Side chains at the interface of a minibinder and adenine phosphoribosyltransferase

Our target is adenine phosphoribosyltransferase, the salvage enzyme that converts adenine into AMP. Here is the target sequence we work with: MEYEYYNQFINKKTKGRYDVTPIFENPEVFSNLLNDLIAPFKDANFDKIAGLDALGFVIGGALAQKMNKGFICIRKGGKLPGINDTVLKTSSFVDYTNTSKSFEINKSSIKKGEKILLVDEWIETGAQMKAAVKLIKELGGKIIGISSLCSHKNKQTEILFNKYNLKAIRIIDEM

The site combines a lysine-rich helical surface with a short stretch of strand and neighbouring loops. Against it we place a minibinder of 64 residues, which starts as: MTLREAFIRAAQIAVAYLEANAGDDSPETRRVYDDDIELNDLYIFALDPDNLEAQAAFRRFVNR

Predicted structure:
Amino acid sequence: MEYEYYNQFINKKTKGRYDVTPIFENPEVFSNLLNDLIAPFKDANFDKIAGLDALGFVIGGALAQKMNKGFICIRKGGKLPGINDTVLKTSSFVDYTNTSKSFEINKSSIKKGEKILLVDEWIETGAQMKAAVKLIKELGGKIIGISSLCSHKNKQTEILFNKYNLKAIRIIDEM
Amino acid sequence: MTLREAFIRAAQIAVAYLEANAGDDSPETRRVYDDDIELNDLYIFALDPDNLEAQAAFRRFVNR
Repeated sequence: MEYEYYNQFINKKTKGRYDVTPIFENPEVFSNLLNDLIAPFKDANFDKIAGLDALGFVIGGALAQKMNKGFICIRKGGKLPGINDTVLKTSSFVDYTNTSKSFEINKSSIKKGEKILLVDEWIETGAQMKAAVKLIKELGGKIIGISSLCSHKNKQTEILFNKYNLKAIRIIDEM
Repeated sequence: MTLREAFIRAAQIAVAYLEANAGDDSPETRRVYDDDIELNDLYIFALDPDNLEAQAAFRRFVNR
């Protein structure tokens, strides 16, 4: 499906970011999204899917079950219930107007050399996705790609396209 | 100091400055923002164990 198909379901009567959650509410639209997100990686060999809190869990969890793969939660800082020595944390980022965020992963989620597909619904500055990349690489994981509904392409996100094989249904080019 | 320890220290300084100056578009705040982007990218490359050049570049950057 082209991005225009998904765009008709996106709620734009919002302050700040658009609301993509109506896509998940329609079983046909959601199924089409999952098919389009995996299509660039159809022949890729990978072990697990990782998604970012919160909407990356919806997309990534559904995709992982569809692909018969394990799913890894990359949670906002402080939300994983494990004790500090079992959880890997990172400071993530600041954009121009927003509060910095941290992300966490259970240290046991990834064995060294495991191949990971990362997913999230929308990548604007890339700072959150870069935090996920750092966590996975610190645990010895290999990132085979990143899949999203939409991604901005700019100086900040270029590394994700060029080095981590980011594929998006829509690319907003800001180079 | 490990790569991770060096990264966390430098990142925390940058984040604290940027949070304190949210919405400011001065040249100094822009430089801190651009430096934080570069810090993160250099660290991402340094996390490849066999990339000794990237690890050296990261250490030079944090020690500048």

Every structure and every effect on binding here is a computed estimate, presumably a sensible one, and none has been measured.

At the start, the binder's second helix lies against the target's K130, K134, K137 and E138, while its first helix reaches the strand at L88 and K89 and the loop around V94. All the target residues we meet are numbered 88 or higher, so smaller numbers always belong to the binder. Each variant is made from the current lead, the best design so far, and its substitutions carry forward only if it scores above that lead.

We begin with D36Y and I44M, both in the second helix. D36 has no steady contact, while I44 nestles among the target's K130, V133, K134 and Y164. Predicted affinity falls. Y36 gains contact with F93 and a hydrogen bond to the V94 backbone, and M44 keeps the isoleucine's partners, but the binder's F7 loses K134. Contacts added in one place may cost others elsewhere.

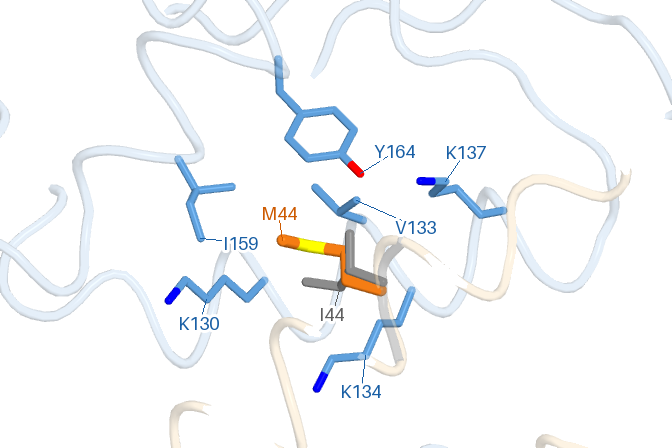
I44M, with the old side chain gray, the new one orange, and target residues K130, V133, K134, K137, I159 and Y164 blue. These views use one predicted model apiece and draw its polar contacts as dashes; a bond that most other predictions lack is treated as absent in the text.

Next come R4W, E19D, I37Y and L47F. In the first helix, R4 forms a salt bridge with E138 and E19 hydrogen-bonds to S100; in the second, I37 meets Q156 and L47 lies across K134, K137 and E138. The predicted loss is large. The binder cannot be placed reliably, and the removal of arginine's charge is only one possible cause.

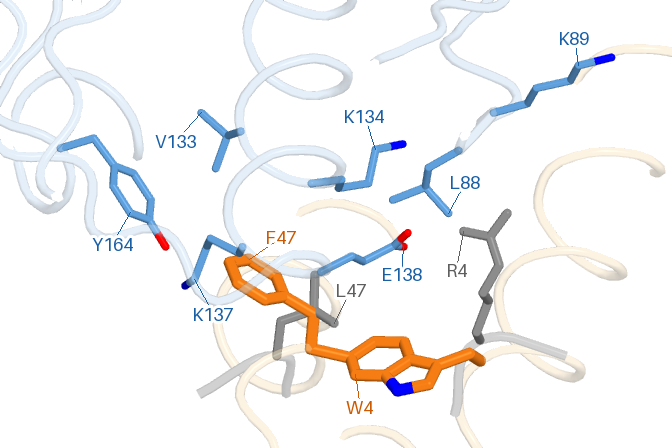
L47F and R4W, overlaid on the lead's pose, with target residues including L88, K89, K134 and E138.

Now pair D36Y with D41N. D36 is free of the target, whereas D41 makes a salt bridge with K130 and rests against I159. Predicted affinity decreases sharply, and no dependable complex emerges. Asparagine has aspartate's shape without its charge, so the lost ion pair is a reasonable suspect, though Y36 may contribute.

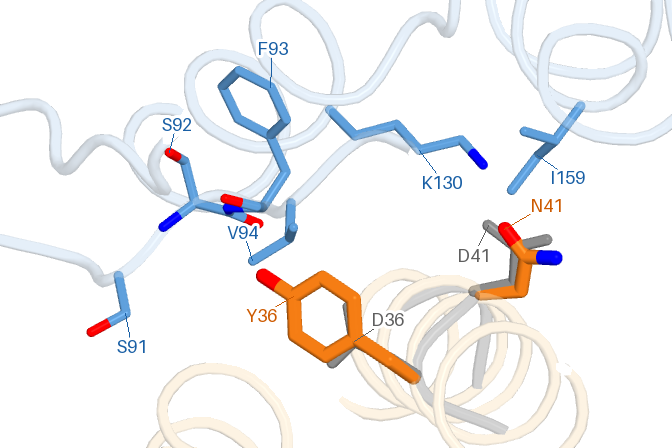
D41N and D36Y on the lead's pose, near target residues S91 to V94, K130 and I159.

What about I37T with D48E? I37 leans on Q156, and D48, in the loop after the second helix, pairs with K137. This variant scores far below the current lead. E48 keeps the salt bridge, but T37 only grazes K130, and the binder shifts, losing Y33's hydrogen bond to Q156 and Y43's packing against E138. Either the smaller threonine or the longer acid could have moved it.

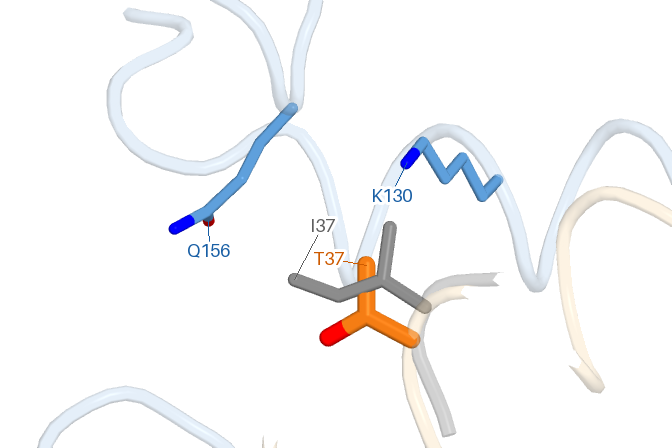
I37T beside target residues K130 and Q156.

Consider V15P, D41F, F45W and L47I. V15 touches V94, D41 pairs with K130, F45 covers I159 and K163, and L47 lies along the target helix. Predicted affinity falls steeply, with no clear binding arrangement. Proline probably disturbs the first helix, and phenylalanine cannot supply a salt bridge, but we cannot separate these effects.

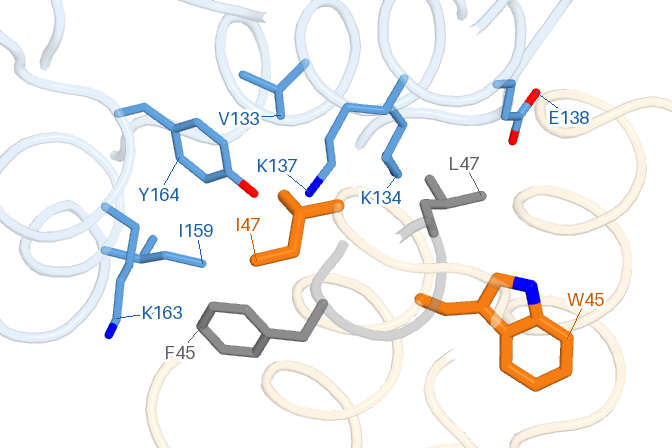
L47I and F45W on the lead's pose, with target residues including K134, K137, I159 and K163.

Another set is F7Y, A22R, I44M and F45V. F7 rests on K134, A22 brushes Y96 from the loop between the helices, I44 sits by V133 and Y164, and F45 contacts I159 and K163. Predicted affinity rises, and all four substitutions pass into the current lead.

Y7 now hydrogen-bonds to K134, something phenylalanine's side chain has no hydroxyl for. M44 keeps its predecessor's contacts and adds I159, V45 retains only K163, and R22 skims T97 to T99. Perhaps the smaller valine lets the flexible methionine reach I159, which it did not do beside F45 in our first variant. No single substitution can take the credit, though.

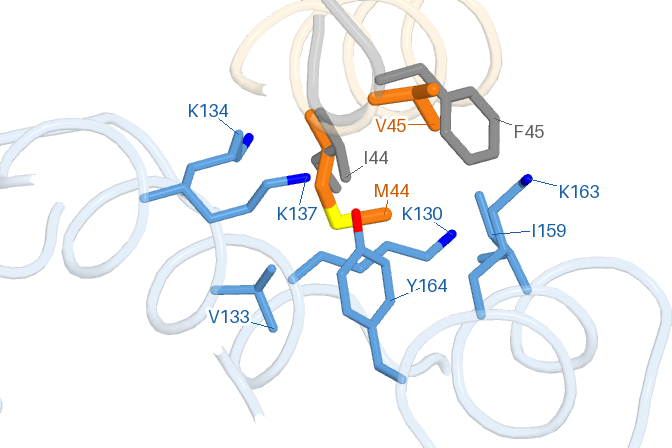
I44M and F45V among target residues K130, V133, K134, K137, I159, K163 and Y164.

On this new background we have N40E and D41N. N40 hydrogen-bonds to K134, next to the D41 bridge with K130. Together they are expected to hurt badly, and the binder's position becomes uncertain. Net charge is unchanged, which suggests that it matters just where the acid sits.

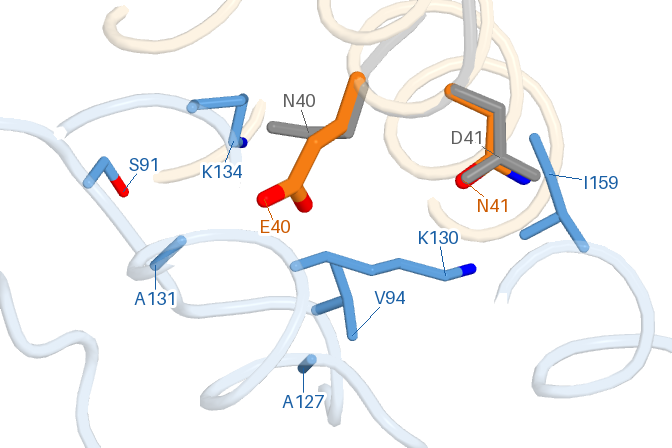
D41N and N40E on the lead's pose, with target residues including K130, K134 and I159.

Q12D and A16E put acids on the first helix, at positions with no steady target contact. The result is a predicted loss. D12 lightly touches S91 and S92, and E16 finds no partner, so the contacts do not explain it.

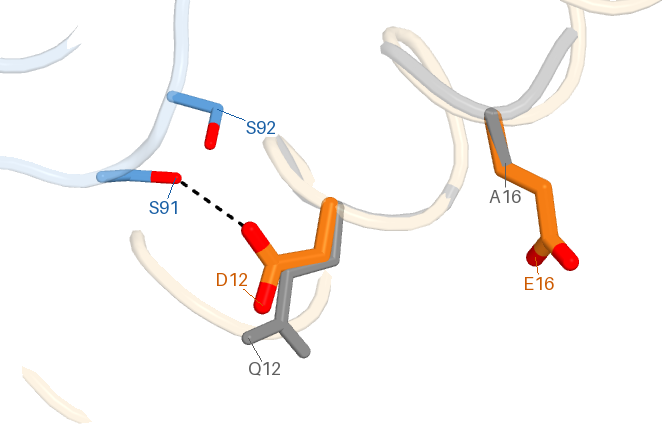
Q12D and A16E with target residues S91 and S92.

Take E19I with L47F. In this lead, E19 rests against S100, and L47 against K134, K137 and E138. Predicted affinity decreases greatly, leaving no trustworthy geometry. Both variants containing L47F have behaved this way, so a rigid ring may fit poorly there, although both also changed position 19.

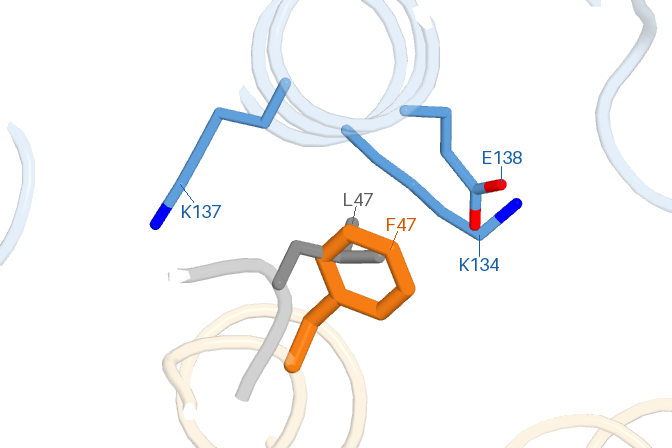
L47F with target residues K134, K137 and E138.

Now we combine R4N, R22L, D36Y and Y43K. R4 holds E138 and the K89 backbone, Y43 lies on K134 and hydrogen-bonds to E138, and R22 and D36 only brush the target loop. The variant scores far below the current lead and has no settled placement. Plausibly, removing both polar links to E138 is costly, as is putting a lysine beside K134.

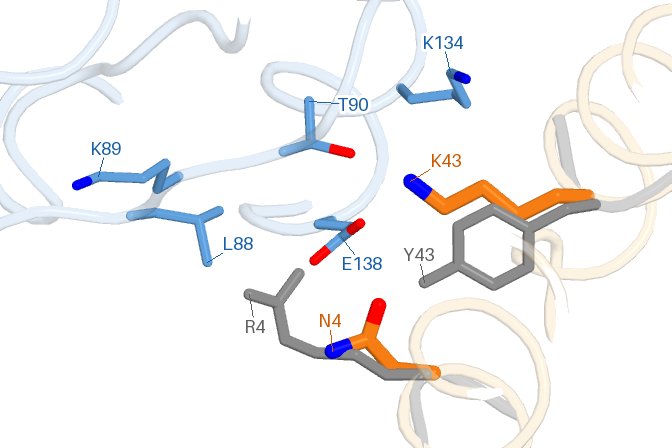
Y43K and R4N on the lead's pose, near target residues L88 to T90, K134 and E138.

R30N and I37Q both alter the second helix, where R30 has no steady partner and I37 sits against Q156. Here there is a large predicted loss, and the docking is unresolved. Along with the earlier threonine and tyrosine variants, this hints that position 37 prefers an aliphatic side chain, though it has never changed alone.

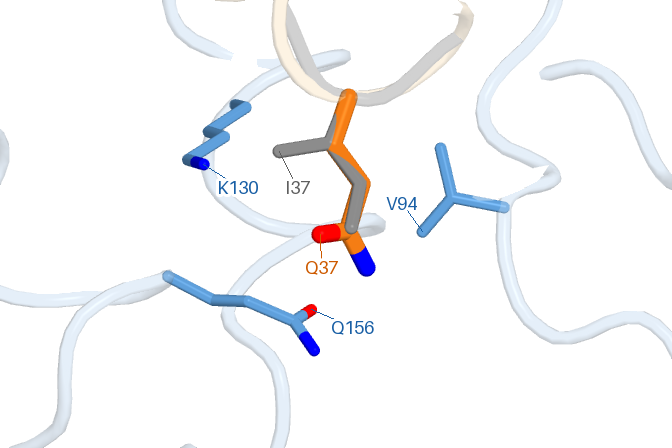
I37Q on the lead's pose, with target residues V94, K130 and Q156.

Q12D returns, this time with E19N. Q12 makes no lasting contact, and E19 rests against S100. Predicted affinity increases, so both substitutions join the current lead. Their own contacts are faint, D12 with S91 and N19 with V94, and do not explain the gain, although the binder's R30 now lies against Y96. Since Q12D also appeared in a lower-scoring variant, the difference between the two comes from adding E19N, omitting A16E, or both.

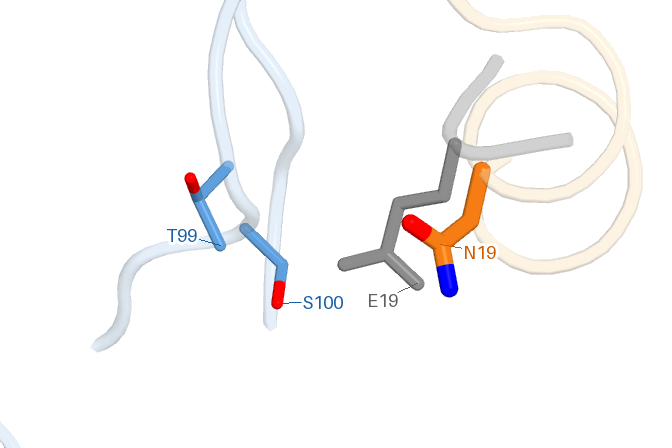
E19N near target residues T99 and S100.

Next are R30V and M44I. R30 has that contact with Y96, and M44 fills the patch formed by K130, V133, K134, I159 and Y164. Predicted affinity falls a long way, with no reliable complex to inspect. Isoleucine was compatible with docking in the starting design, so the cause may be losing R30, or isoleucine may cover I159 poorly now that its neighbour is V45.

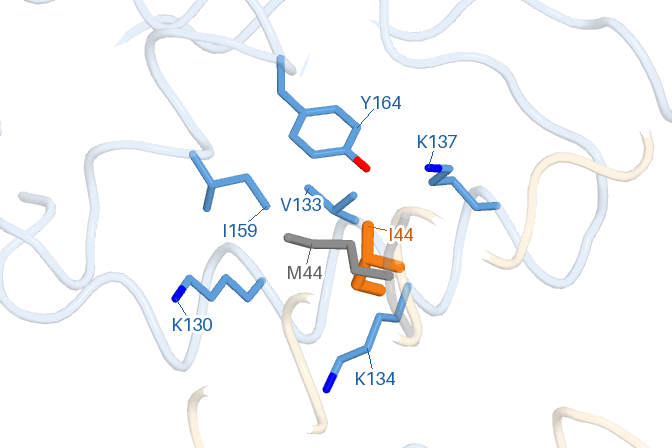
M44I on the lead's pose, among target residues K130, V133, K134, K137, I159 and Y164.

Suppose we make R4E, Y7R, I8V and D41S. R4 pairs with E138, Y7 hydrogen-bonds to K134, D41 pairs with K130, and I8 has no regular partner. This is expected to hurt severely, and the binder finds no convincing position. Electrostatics offers a likely reason: an acid would face E138, an arginine would face K134, and K130 would lose its counter-charge.

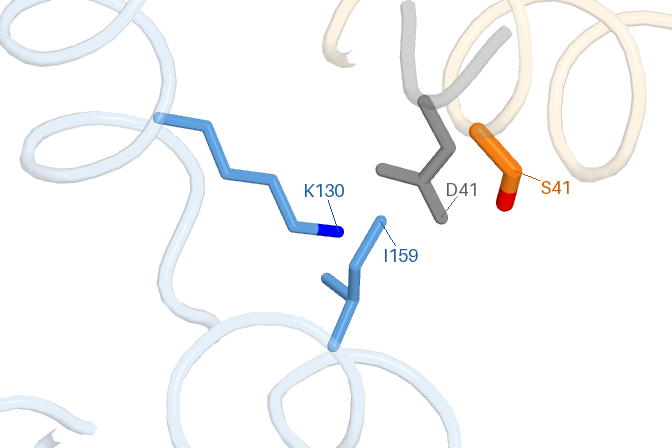
D41S on the lead's pose, beside target residues K130 and I159.

R4H comes with T29R. R4 links to E138 and the K89 backbone, while T29, early in the second helix, has no stable contact. Predicted affinity decreases. H4 only grazes E138, and Y33 leaves Y96, even as R29 hydrogen-bonds to N98 and I8 meets S91. Histidine, shorter and mostly neutral, probably cannot do the arginine's job.

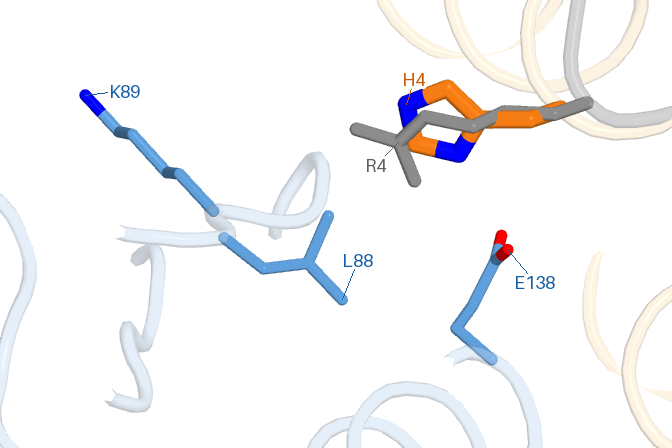
R4H with target residues L88, K89 and E138.

Then we have A11T and R30P. A11 just reaches S91, and R30 leans on Y96. The predicted loss is heavy, and the binding geometry is undetermined. Proline lacks both the backbone hydrogen-bond donor a helix uses and arginine's reach, making it the likelier cause, though threonine might also crowd S91.

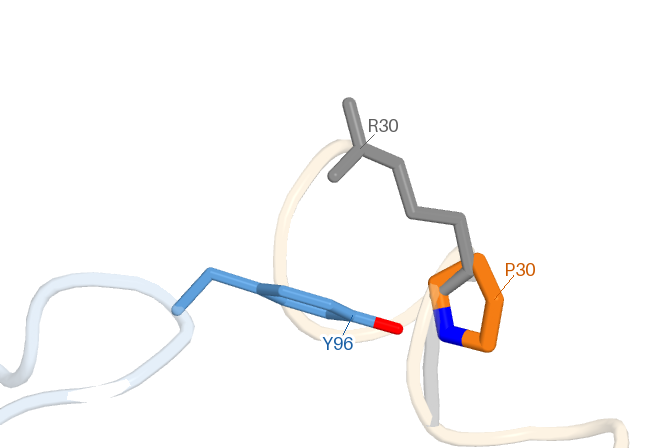
R30P on the lead's pose, next to target residue Y96.

Consider D12Q, L18W, Y33V and L47T. D12 and L18 lightly touch S91 and V94 respectively, Y33 rests on Y96, and L47 spans K134, K137 and E138. Predicted affinity falls sharply, and the model cannot settle on an interface. Valine and threonine are short, beta-branched and less comfortable in helices, so both packing and fold may suffer.

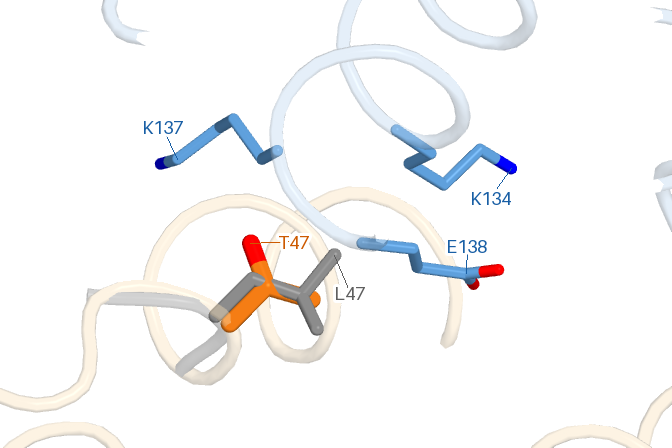
L47T on the lead's pose, with target residues K134, K137 and E138.

How about T29Y with Y43H? T29 is unengaged, while Y43 lies across K134 and E138 and hydrogen-bonds to the latter. This variant scores far below the current lead. Y29 finds no steady partner, H43 packs and hydrogen-bonds with K134 but gives up E138, and Y33 loses Y96. Tyrosine's length may be needed to span both target residues, but both variants at position 29 have also separated Y33 from Y96, so that substitution may share the blame.

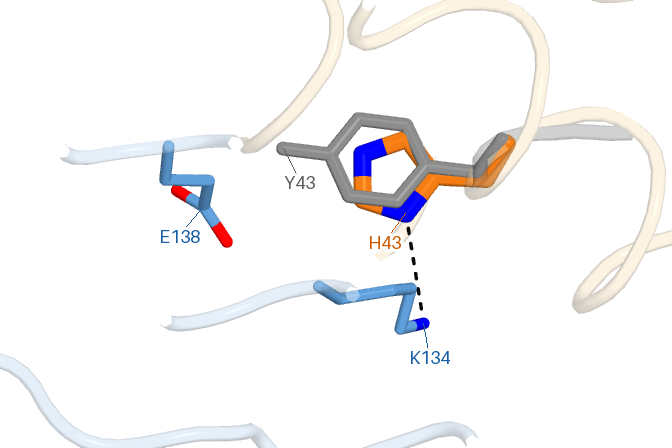
Y43H with target residues K134 and E138.

Now take R4Y and Y33M, replacing the arginine that holds E138 and K89 and the ring that meets Y96. Predicted affinity decreases. Y4 rests against E138 with neither the salt bridge nor the backbone hydrogen bond, and M33 makes no lasting contact. Either loss could account for the result.

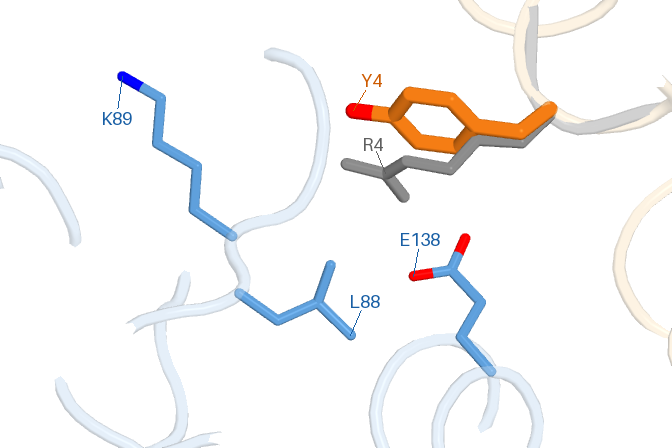
R4Y with target residues L88, K89 and E138.

So the best design overall carries F7Y, Q12D, E19N, A22R, I44M and F45V. Its predicted affinity is far above that of the start, and its interface is modelled with confidence. Its sequence is: MTLREAYIRAADIAVAYLNANRGDDSPETRRVYDDDIELNDLYMVALDPDNLEAQAAFRRFVNR

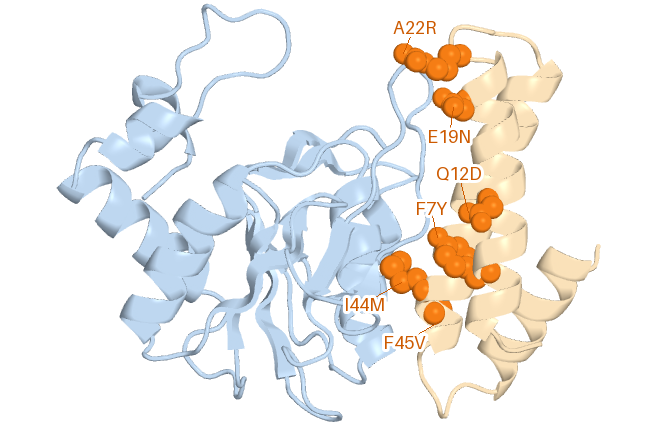
The whole final complex, with the target pale blue, the binder pale orange, and side chains that differ from the start as orange spheres.

What does this target want from a binder? Because substitutions always came in groups, preferences at single positions are inferences. The predictions favor a nonpolar face on the second helix: methionine at 44 reaching V133, I159 and Y164, valine beside it at 45, leucine at 47 along the carbon stems of K134, K137 and E138, and isoleucine at 37 against Q156. Around that face they favor matched charges, with D41 at K130, D48 at K137, and a long, positive R4 joining E138 to the K89 backbone. Y7 and N40 offer neutral hydrogen-bonding groups to K134, and Y43 spans K134 and E138. On the target's loop, V15 covers S92 to V94, while R30 and Y33 lie against Y96 and the binder's D24 and D25 hydrogen-bond to it.

The predictions argue against neutralizing or reversing the charges at 4 and 41, putting proline in either helix, replacing the tyrosines at 33 and 43, or exchanging L47 for a ring or a beta-branched residue. They favor keeping this network of packing and charge intact over trading parts of it for new contacts at the edge.